The target was a Heparinase II/III-like C-terminal domain-containing protein from Caulobacteraceae, and the sequence studied may be only one domain of it. The binder was a nanobody of 120 residues. Every structure and every outcome described here was computed; nothing was measured, so whether any of these designs really binds is unknown.

Target sequence: MAIRFHLAPNVRATIARDQRSVLIQGPTTPAWWLRNDAAEVAIEHSVHYEDGLPRQTSQVVLRARAPAGAGARIRWKLAQVPPQA

Starting nanobody sequence: QVQLQESGGGLVQAGGSLRLSCAASGSISRILEIGWYRQAPGKEREFVAGILLRIITVYADSVKGRFTISRDNDTVYLQMNSLKPEDTAVYYCAAAVKNLYDYGLESLYWGQGTQVTVSS

Computed backbone of the complex, before any changes:
């Protein structure tokens, strides 16, 4: 079981040292943490379609430990990184 | 407050397509994410697809490659292609808004749901 977060072009994702939280940053937006309880977190290749044209980008992949069955799930939330002084 | 209104559900043959709409109104500038969940009889509600921060699209594995989420102004669409009987469920639009409490906690807002039935 996996959840795939397809990033728009120029959006960066960085896995934190805890190998779980993911920092997501756009070029003009505040940074956000993708907090989650996934068993595995990875950054993989992706394609984003804009105006009918494909753009190369990345995706964040959250994987569950158990195979798909009734009750398997991954929880996640967004938390804004506090602005710096 | 956010108000969500779904439309576009119905009965369709397997292999067919439907396009769901979710019209959002109210304090929509606070929406962190908006998307779709579904619930089949006797099962737990499960995530289907979402748009986060206007810059991230998310899909459950079971719908990847068949469903496409998009947004046009205050309306979010779910294009559902190659529908299967196992896609039969009530589809809910849901939105999470920015929370002013610690850790950025938020409440989900839910629409009323729209039935999708896929016959073989």
């Amino acid at each position: 079981m996996a959840i795939r977060f397809h990033l728009a072009p120029n959006v960066r994702a960085t896995i934190a040292r805890d190998q779980r939280s993911v920092l997501i940053q756009g070029p003009t937006t505040p940074a956000w943490w993708l907090r989650n309880d996934a068993a595995e977190v990875a950054i993989e290749h992706s394609v984003h379609y804009e105006d009918g044209l494909p753009r190369q980008t990345s995706q964040v992949v959250l994987r569950a430990r158990a195979p798909a069955g009734a009750g398997a799930r991954i929880r996640w939330k967004l938390a804004q990184v506090p602005p710096q002084a | 407050q956010v108000q969500l209104q779904e439309s576009g559900g119905g009965l369709v043959q397997a292999g067919g397509s439907l396009r769901l709409s979710c019209a959002a109104s109210g304090s929509i500038s606070r929406i962190l994410e908006i998307g779709w969940y579904r619930q089949a009889p006797g099962k737990e509600r499960e995530f289907v697809a979402g748009i986060l921060l206007r810059i991230i699209t998310v899909y459950a594995d079971s719908v990847k490659g068949r469903f496409t989420i998009s947004r046009d102004n205050d309306t979010v669409y779910l294009q559902m292609n190659s529908l299967k009987p196992e896609d039969t469920a009530v589809y809910y639009c849901a939105a999470a808004v920015k929370n002013l409490y610690d850790y950025g906690l938020e409440s989900l807002y839910w629409g009323q749901g729209t039935q999708v039935t896929v016959s073989s």

Residues were numbered sequentially along each chain as shown, not by an antibody scheme. In the starting model the nanobody sat against a strand-rich face of the target, and CDR2 made most of the contact. Its L52 lay against the target's F5, W76 and L78, and its L53 against the target's W32 and L78. I56 rested among the target's F5, L7 and I24, V58 touched the target's F5, and Y59 touched the target's H6. Two backbone-to-backbone hydrogen bonds, from I55 to the target's A8 and from T57 to the target's H6, ran alongside these contacts, and the side chain of I55 also met the target's V11. CDR1 contributed L32, against the target's W32, and E33, against the target's W76. In the framework, the side chain of D61 hydrogen-bonded to the backbone of the target's A2, while K64 lay close to the target's R4, a residue of like charge. CDR3 had no steady contact. This design was the first incumbent, and each variant below was compared with the incumbent of its moment.

### Variant 1: I55W

The variant carried a single CDR2 swap, I55W. It was predicted to be harmful, and the incumbent stayed. The isoleucine had paired with the target's A8 through its backbone and had rested its side chain on the target's V11. With tryptophan, the modelling did not settle on a dependable placement, so no new contacts could be read. One plausible reason is size: the indole is much larger than the side chain it replaced, and may not have fitted beside V11.

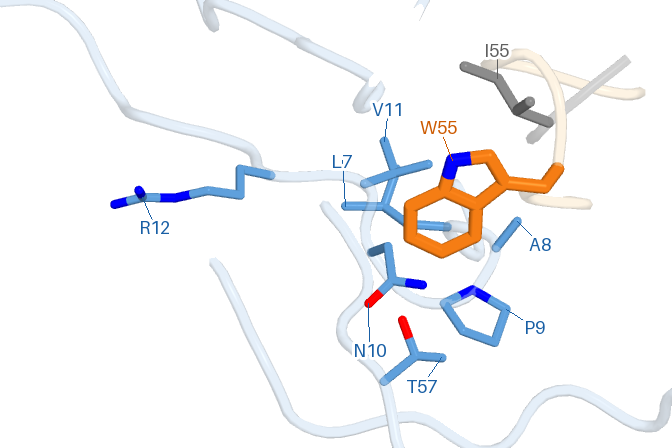
The I55W swap in close-up, with the old side chain in gray, the new one in orange and target residues including A8 and V11 in blue, the variant being laid onto the earlier design's pose. Throughout, dashed lines are the polar contacts of just the one model drawn; some don't hold up in repeat predictions, and the text doesn't count them.

### Variant 2: I55Y and Y103S

The variant combined I55Y in CDR2 with Y103S in CDR3. It ranked worse than the incumbent, which was kept. I55 had supplied the backbone hydrogen bond to the target's A8 and the contact with the target's V11, whereas Y103 had made no steady contact. Neither new residue could be placed with confidence. Tyrosine, like tryptophan, is bulkier than isoleucine, which may have counted against it, but the pair alone could not show which swap did the damage.

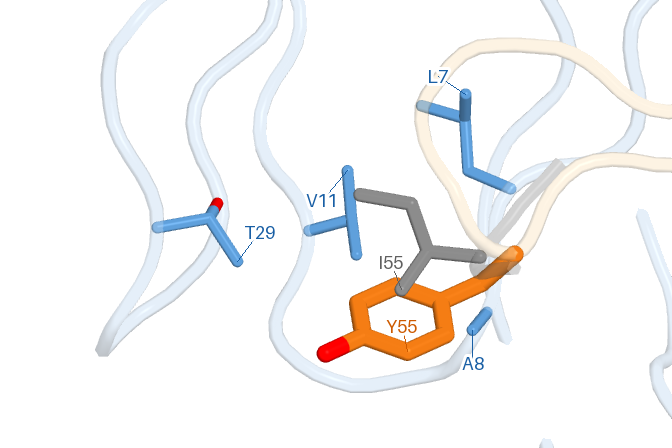
The I55Y swap near the target's L7, A8, V11 and T29, with the variant laid onto the earlier design's pose.

### Variant 3: L52S

The variant carried L52S, in CDR2. Predicted binding was weaker, and the incumbent was unchanged. L52 had touched three target residues at once: F5, W76 and L78. No trustworthy position emerged for the serine. The likely reason is that a small, polar side chain offered little to a patch made of two aromatic residues and a leucine.

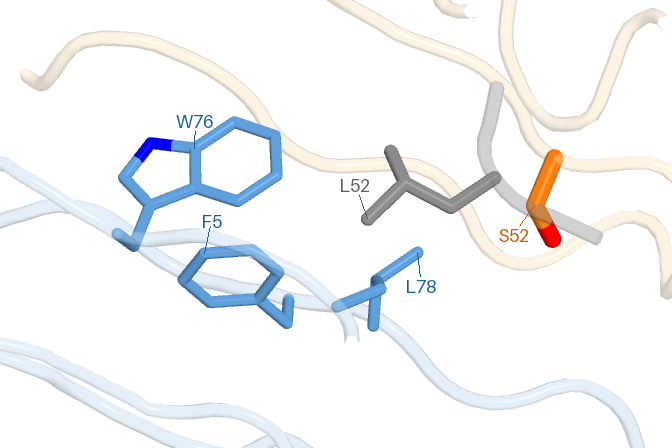
The L52S swap facing the target's F5, W76 and L78, with the variant laid onto the earlier design's pose.

### Variant 4: L53Y

The variant carried L53Y, the neighboring CDR2 position. Its predicted affinity fell, so the incumbent remained. L53 had covered the target's W32 and L78. The model of the tyrosine was too uncertain to say what it touched instead. Leucine is compact and wholly nonpolar; tyrosine is larger and carries a hydroxyl, and either difference might have spoiled the fit.

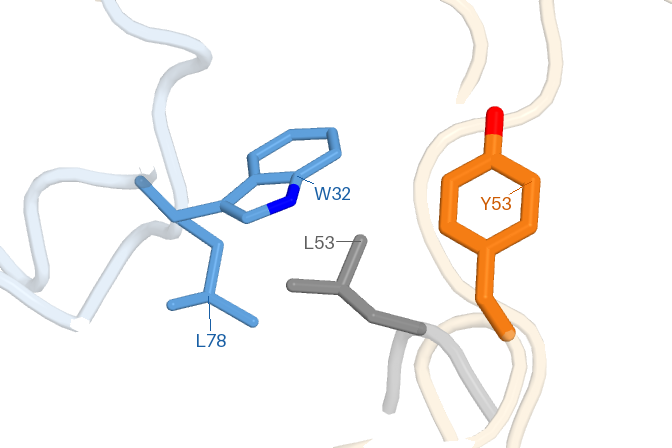
The L53Y swap beside the target's W32 and L78.

### Variant 5: L32A and Y103R

The variant paired L32A in CDR1 with Y103R in CDR3. It was predicted to be harmful and was not carried forward. Before the change, L32 had lain against the target's W32 and Y103 had held no steady contact. Afterwards, neither residue had a reliable position. Alanine keeps little of leucine's nonpolar surface, so weaker cover of the target's W32 may have been part of the cause, although the arginine arrived in the same step and the two effects could not be separated.

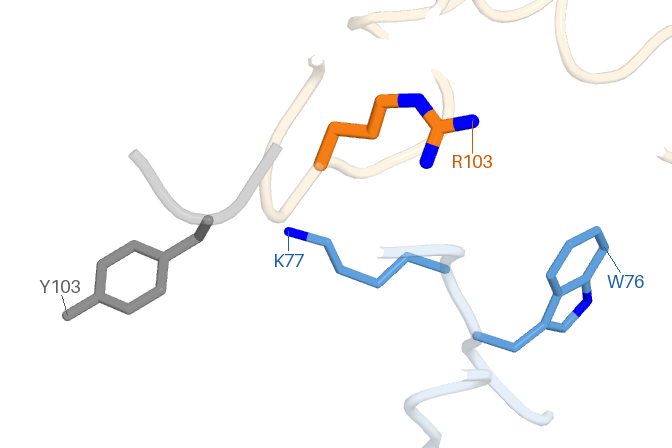
The Y103R swap near the target's W76 and K77, with the variant laid onto the earlier design's pose.

### Variant 6: L52F and L53F

The variant replaced two adjacent CDR2 leucines, with L52F and L53F. It ranked worse, leaving the incumbent in place. Together the leucines had covered the target's F5, W32, W76 and L78. The phenylalanines stayed nonpolar, yet the modelling gave no clear view of where they went. Greasiness alone was therefore not enough here, and two larger rings side by side may have been too much bulk. Which of them mattered more was left open.

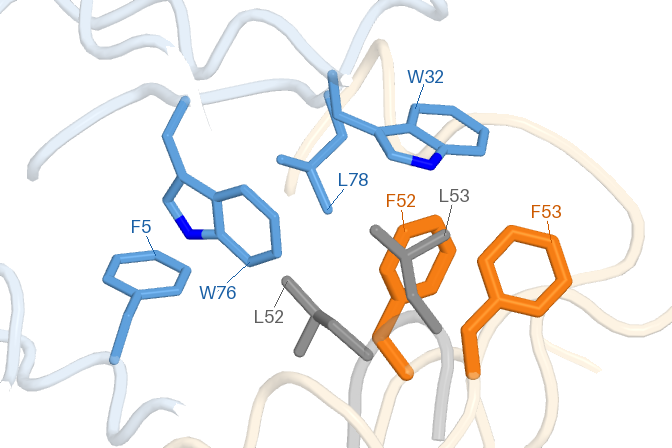
The L52F and L53F swaps against the target's F5, W32, W76 and L78.

### Variant 7: I55Y

The variant carried I55Y by itself, without a change at Y103. Predicted binding was again weaker, and the incumbent held. The residue being replaced still had its backbone bond to the target's A8 and its side chain on the target's V11, and the tyrosine again lacked a dependable placement. This single swap showed that I55Y was predicted to be harmful without any help from Y103S. With tryptophan also disfavored at the position, excess side-chain size remained the simplest explanation.

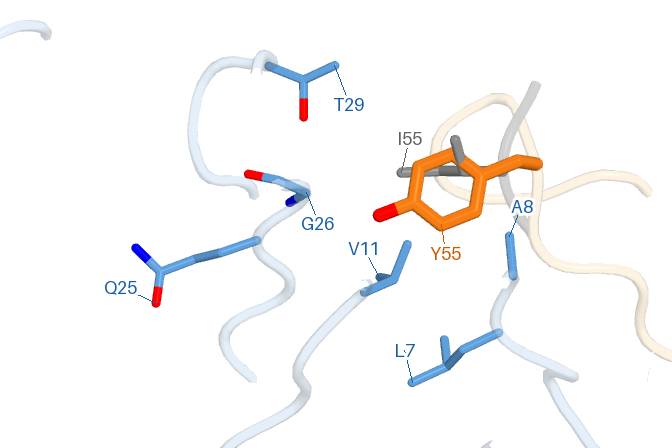
The I55Y swap alone, near target residues including A8, V11 and T29, with the variant laid onto the earlier design's pose.

### Variant 8: L32V and Y103T

The variant paired L32V in CDR1 with Y103T in CDR3. It ranked far better and became the new incumbent, so both swaps were carried forward. V32 kept the contact with the target's W32 and added one with the target's L78, while T103 came into marginal contact with the target's K77. Elsewhere, E33 gained a hydrogen bond to the target's W76 and F47 came to rest on that same tryptophan, while L52 lost its own contact with it. Valine is smaller than leucine but still nonpolar, which may have suited this patch. Since the swaps came together, neither could be given the credit.

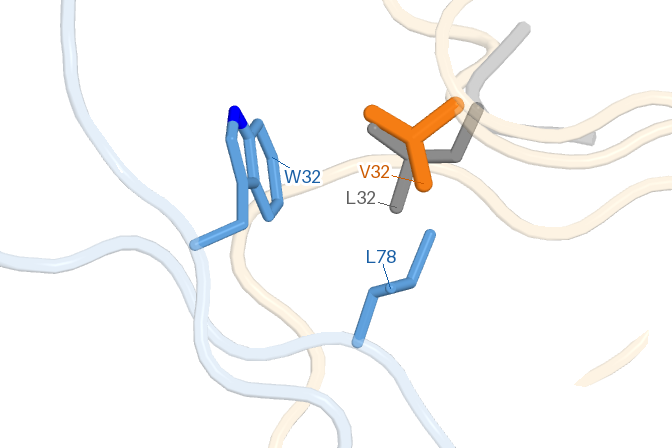
The L32V swap beside the target's W32 and L78.

### Variant 9: L53F and Y59L

The variant, built on the V32 and T103 design, combined L53F and Y59L, both in CDR2. It was predicted to be strongly harmful, and the incumbent stayed. L53 had covered the target's W32 and L78, while Y59 had made only slight contact with the target's I3, R4 and H6. Neither replacement could be placed reliably. The larger ring at 53 may again have fitted poorly, but the loss of the tyrosine could have contributed as well.

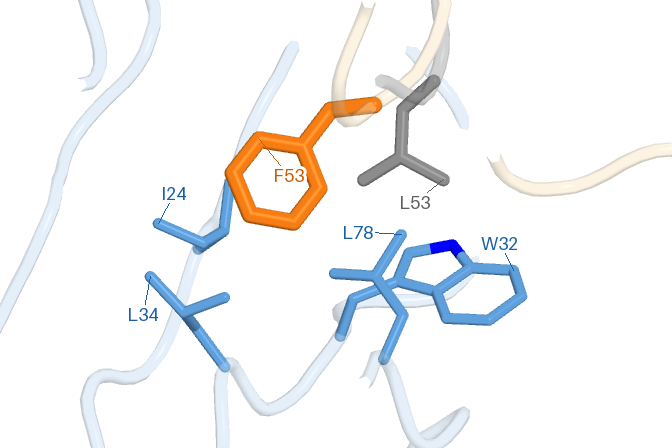
The L53F swap near the target's I24, W32, L34 and L78, with the variant laid onto the earlier design's pose.

### Variant 10: V58A

The variant carried V58A, in CDR2. It was predicted to be helpful, ranking better than the incumbent and taking its place. The contact list hardly explained this: valine had touched the target's F5, and alanine still did. Perhaps the smaller side chain relieved some crowding while staying nonpolar, but that was only an inference.

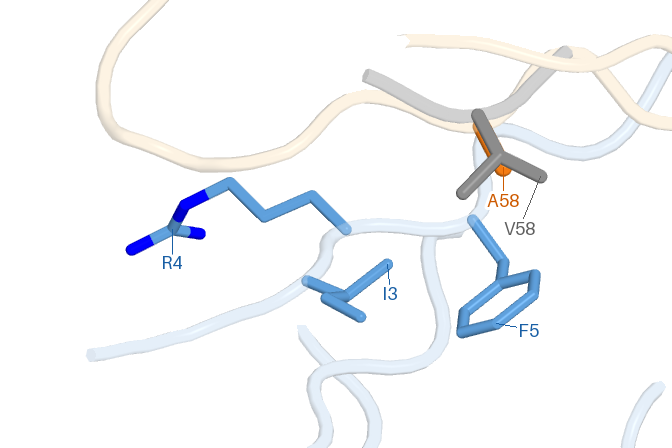
The V58A swap near the target's I3, R4 and F5.

### Variant 11: A96Q

The variant, now built on the design with A58, carried A96Q in CDR3. The swap was predicted to be harmless, with no clear change in rank, and the incumbent was kept. Neither the alanine nor the glutamine had a steady contact with the target. A side chain that stayed clear of the interface would be expected to matter little.

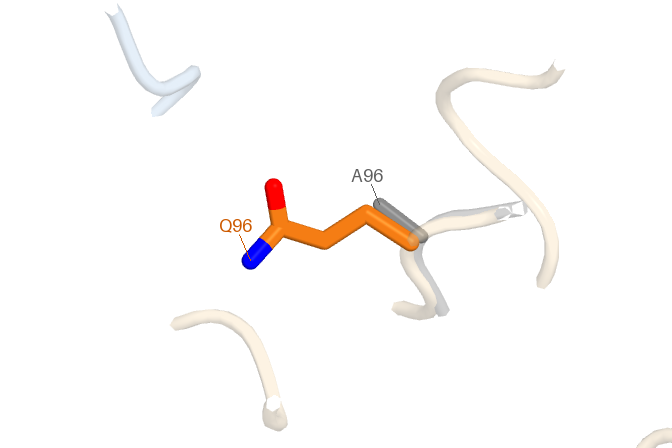
The A96Q swap, with no target residue close enough to be drawn.

### Variant 12: K98L and E106T

The variant combined K98L and E106T, both in CDR3. Predicted binding was about the same, and neither swap was carried forward. K98 had hydrogen-bonded to the target's Q80; L98 gave up that bond and lay against the target's W32 instead. E106 had made no steady contact, and T106 only grazed the target's L78. A polar contact exchanged for a nonpolar one may have come out roughly even.

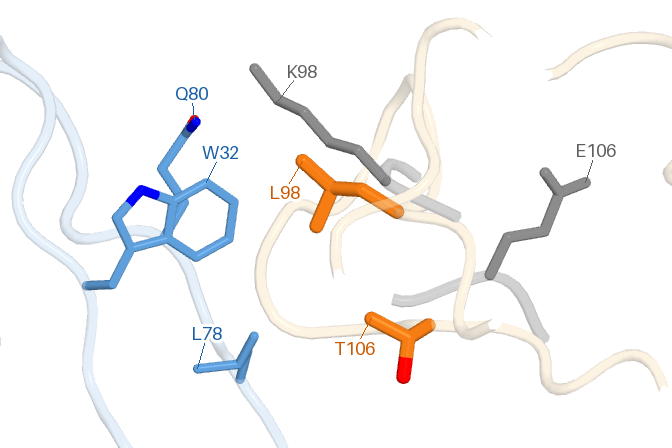
The K98L and E106T swaps near the target's W32, L78 and Q80.

### Variant 13: E106T

The variant carried E106T alone. Predicted affinity neither rose nor fell appreciably, and the incumbent stayed. As before, the threonine had just a slight contact with the target's L78, where the glutamate had none that was steady. Around it, T103 gained a hydrogen bond to the target's Q80 while K98 lost its own. One polar contact with Q80 seemed to stand in for another, which would fit the level result.

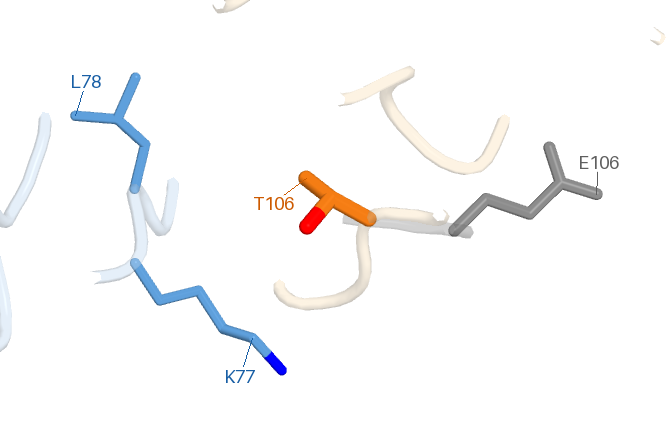
The E106T swap near the target's K77 and L78.

### Variant 14: A96Q and D102G

The variant joined A96Q to D102G, both in CDR3. It ranked about level with the incumbent, which was retained. Neither position had a steady contact with the target before or after the change. L105, not itself altered, gained a contact with the target's W32, but no predicted benefit followed. Both altered residues lay off the interface, which probably explains the small effect.

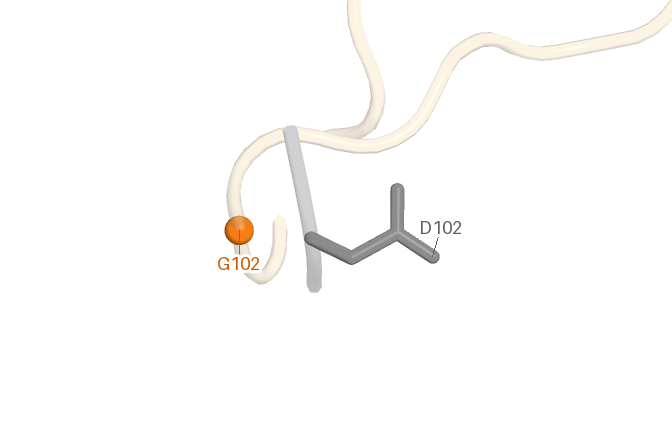
The D102G swap, with the old binder laid onto the new pose and no target residue close enough to be drawn.

### Variant 15: I56W and L105F

The variant combined I56W in CDR2 with L105F in CDR3. Predicted binding was much weaker, and the incumbent was kept. I56 had nestled among the target's F5, L7 and I24; W56 kept L7 and I24, reached V11, and lost F5. L105 had rested on the target's L78, whereas F105 lay against the target's K77. The larger aromatic side chains may have disturbed a close nonpolar fit, though the share owed to each swap was unknown.

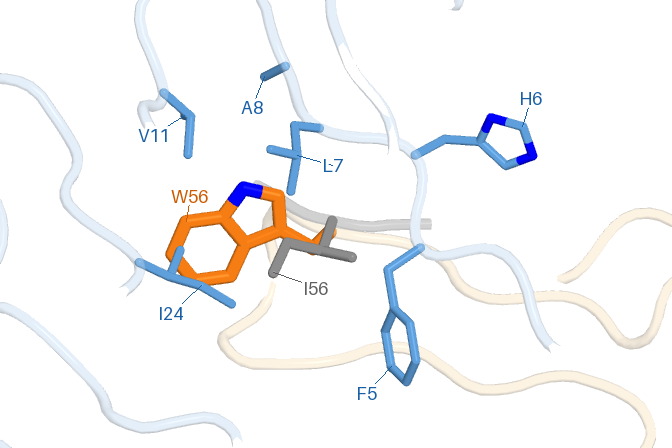
The I56W swap among target residues including F5, L7, V11 and I24.

### Variant 16: I34L

The variant carried I34L, in CDR1. It was predicted to be harmless, its rank about equal to the incumbent's, and it was not adopted. Neither isoleucine nor leucine had a steady contact with the target at this position. The two side chains are also alike in size and polarity, so little change would be expected.

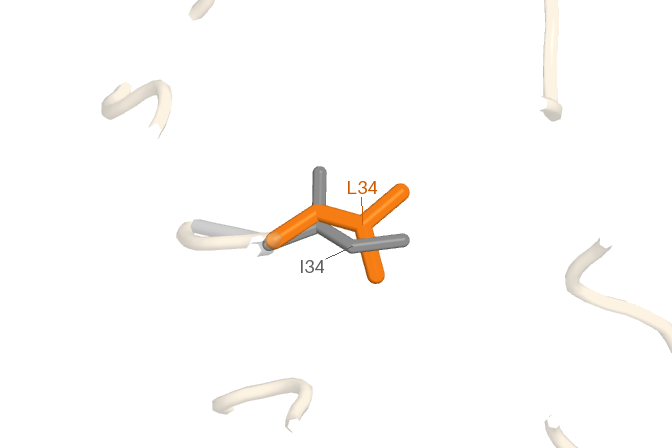
The I34L swap, with no target residue close enough to be drawn.

### The final design

The best design overall was the incumbent set by V58A. It differed from the start by L32V, Y103T and V58A, and it ranked far better than the start by prediction.

Final nanobody sequence: QVQLQESGGGLVQAGGSLRLSCAASGSISRIVEIGWYRQAPGKEREFVAGILLRIITAYADSVKGRFTISRDNDTVYLQMNSLKPEDTAVYYCAAAVKNLYDTGLESLYWGQGTQVTVSS

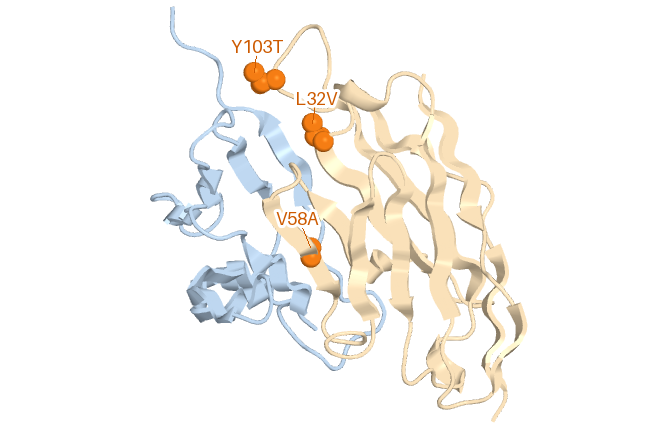
The whole final complex, with the target in pale blue, the nanobody in pale orange and the side chains that differ from the start as orange spheres.

### What this target wanted from a binder

The predictions favored a compact, nonpolar CDR2 surface laid against the target's F5, L7, I24, W32, W76 and L78. L52 and L53 carried the center of it. Serine at 52 and tyrosine at 53 were each disfavored alone, and phenylalanine failed in the combinations that included it. I55 was best left as isoleucine, since both tyrosine and tryptophan were disfavored there. I56 also looked worth keeping, although its only test came alongside L105F. At 58, the smaller alanine was favored over valine.

At 32, valine appeared in the strongly favored pair and alanine in a disfavored one, which hinted at a modest nonpolar side chain. Position 103 changed both times, so the preference for threonine there was equally tentative.

Charge and polarity seemed to matter at the edges. In the final model, D61 formed a salt bridge with the target's R4 and E44 one with the target's R73, which favored acidic side chains near those arginines; K64, of like charge to R4, was an untested candidate for change. T103 and K98 both hydrogen-bonded to the target's Q80, but the K98 bond appeared dispensable. Swaps at 34, 96, 102 and 106 had little predicted effect. The main things to avoid were bulky aromatic side chains forced into the CDR2 positions held by leucine or isoleucine, and a polar one in place of L52.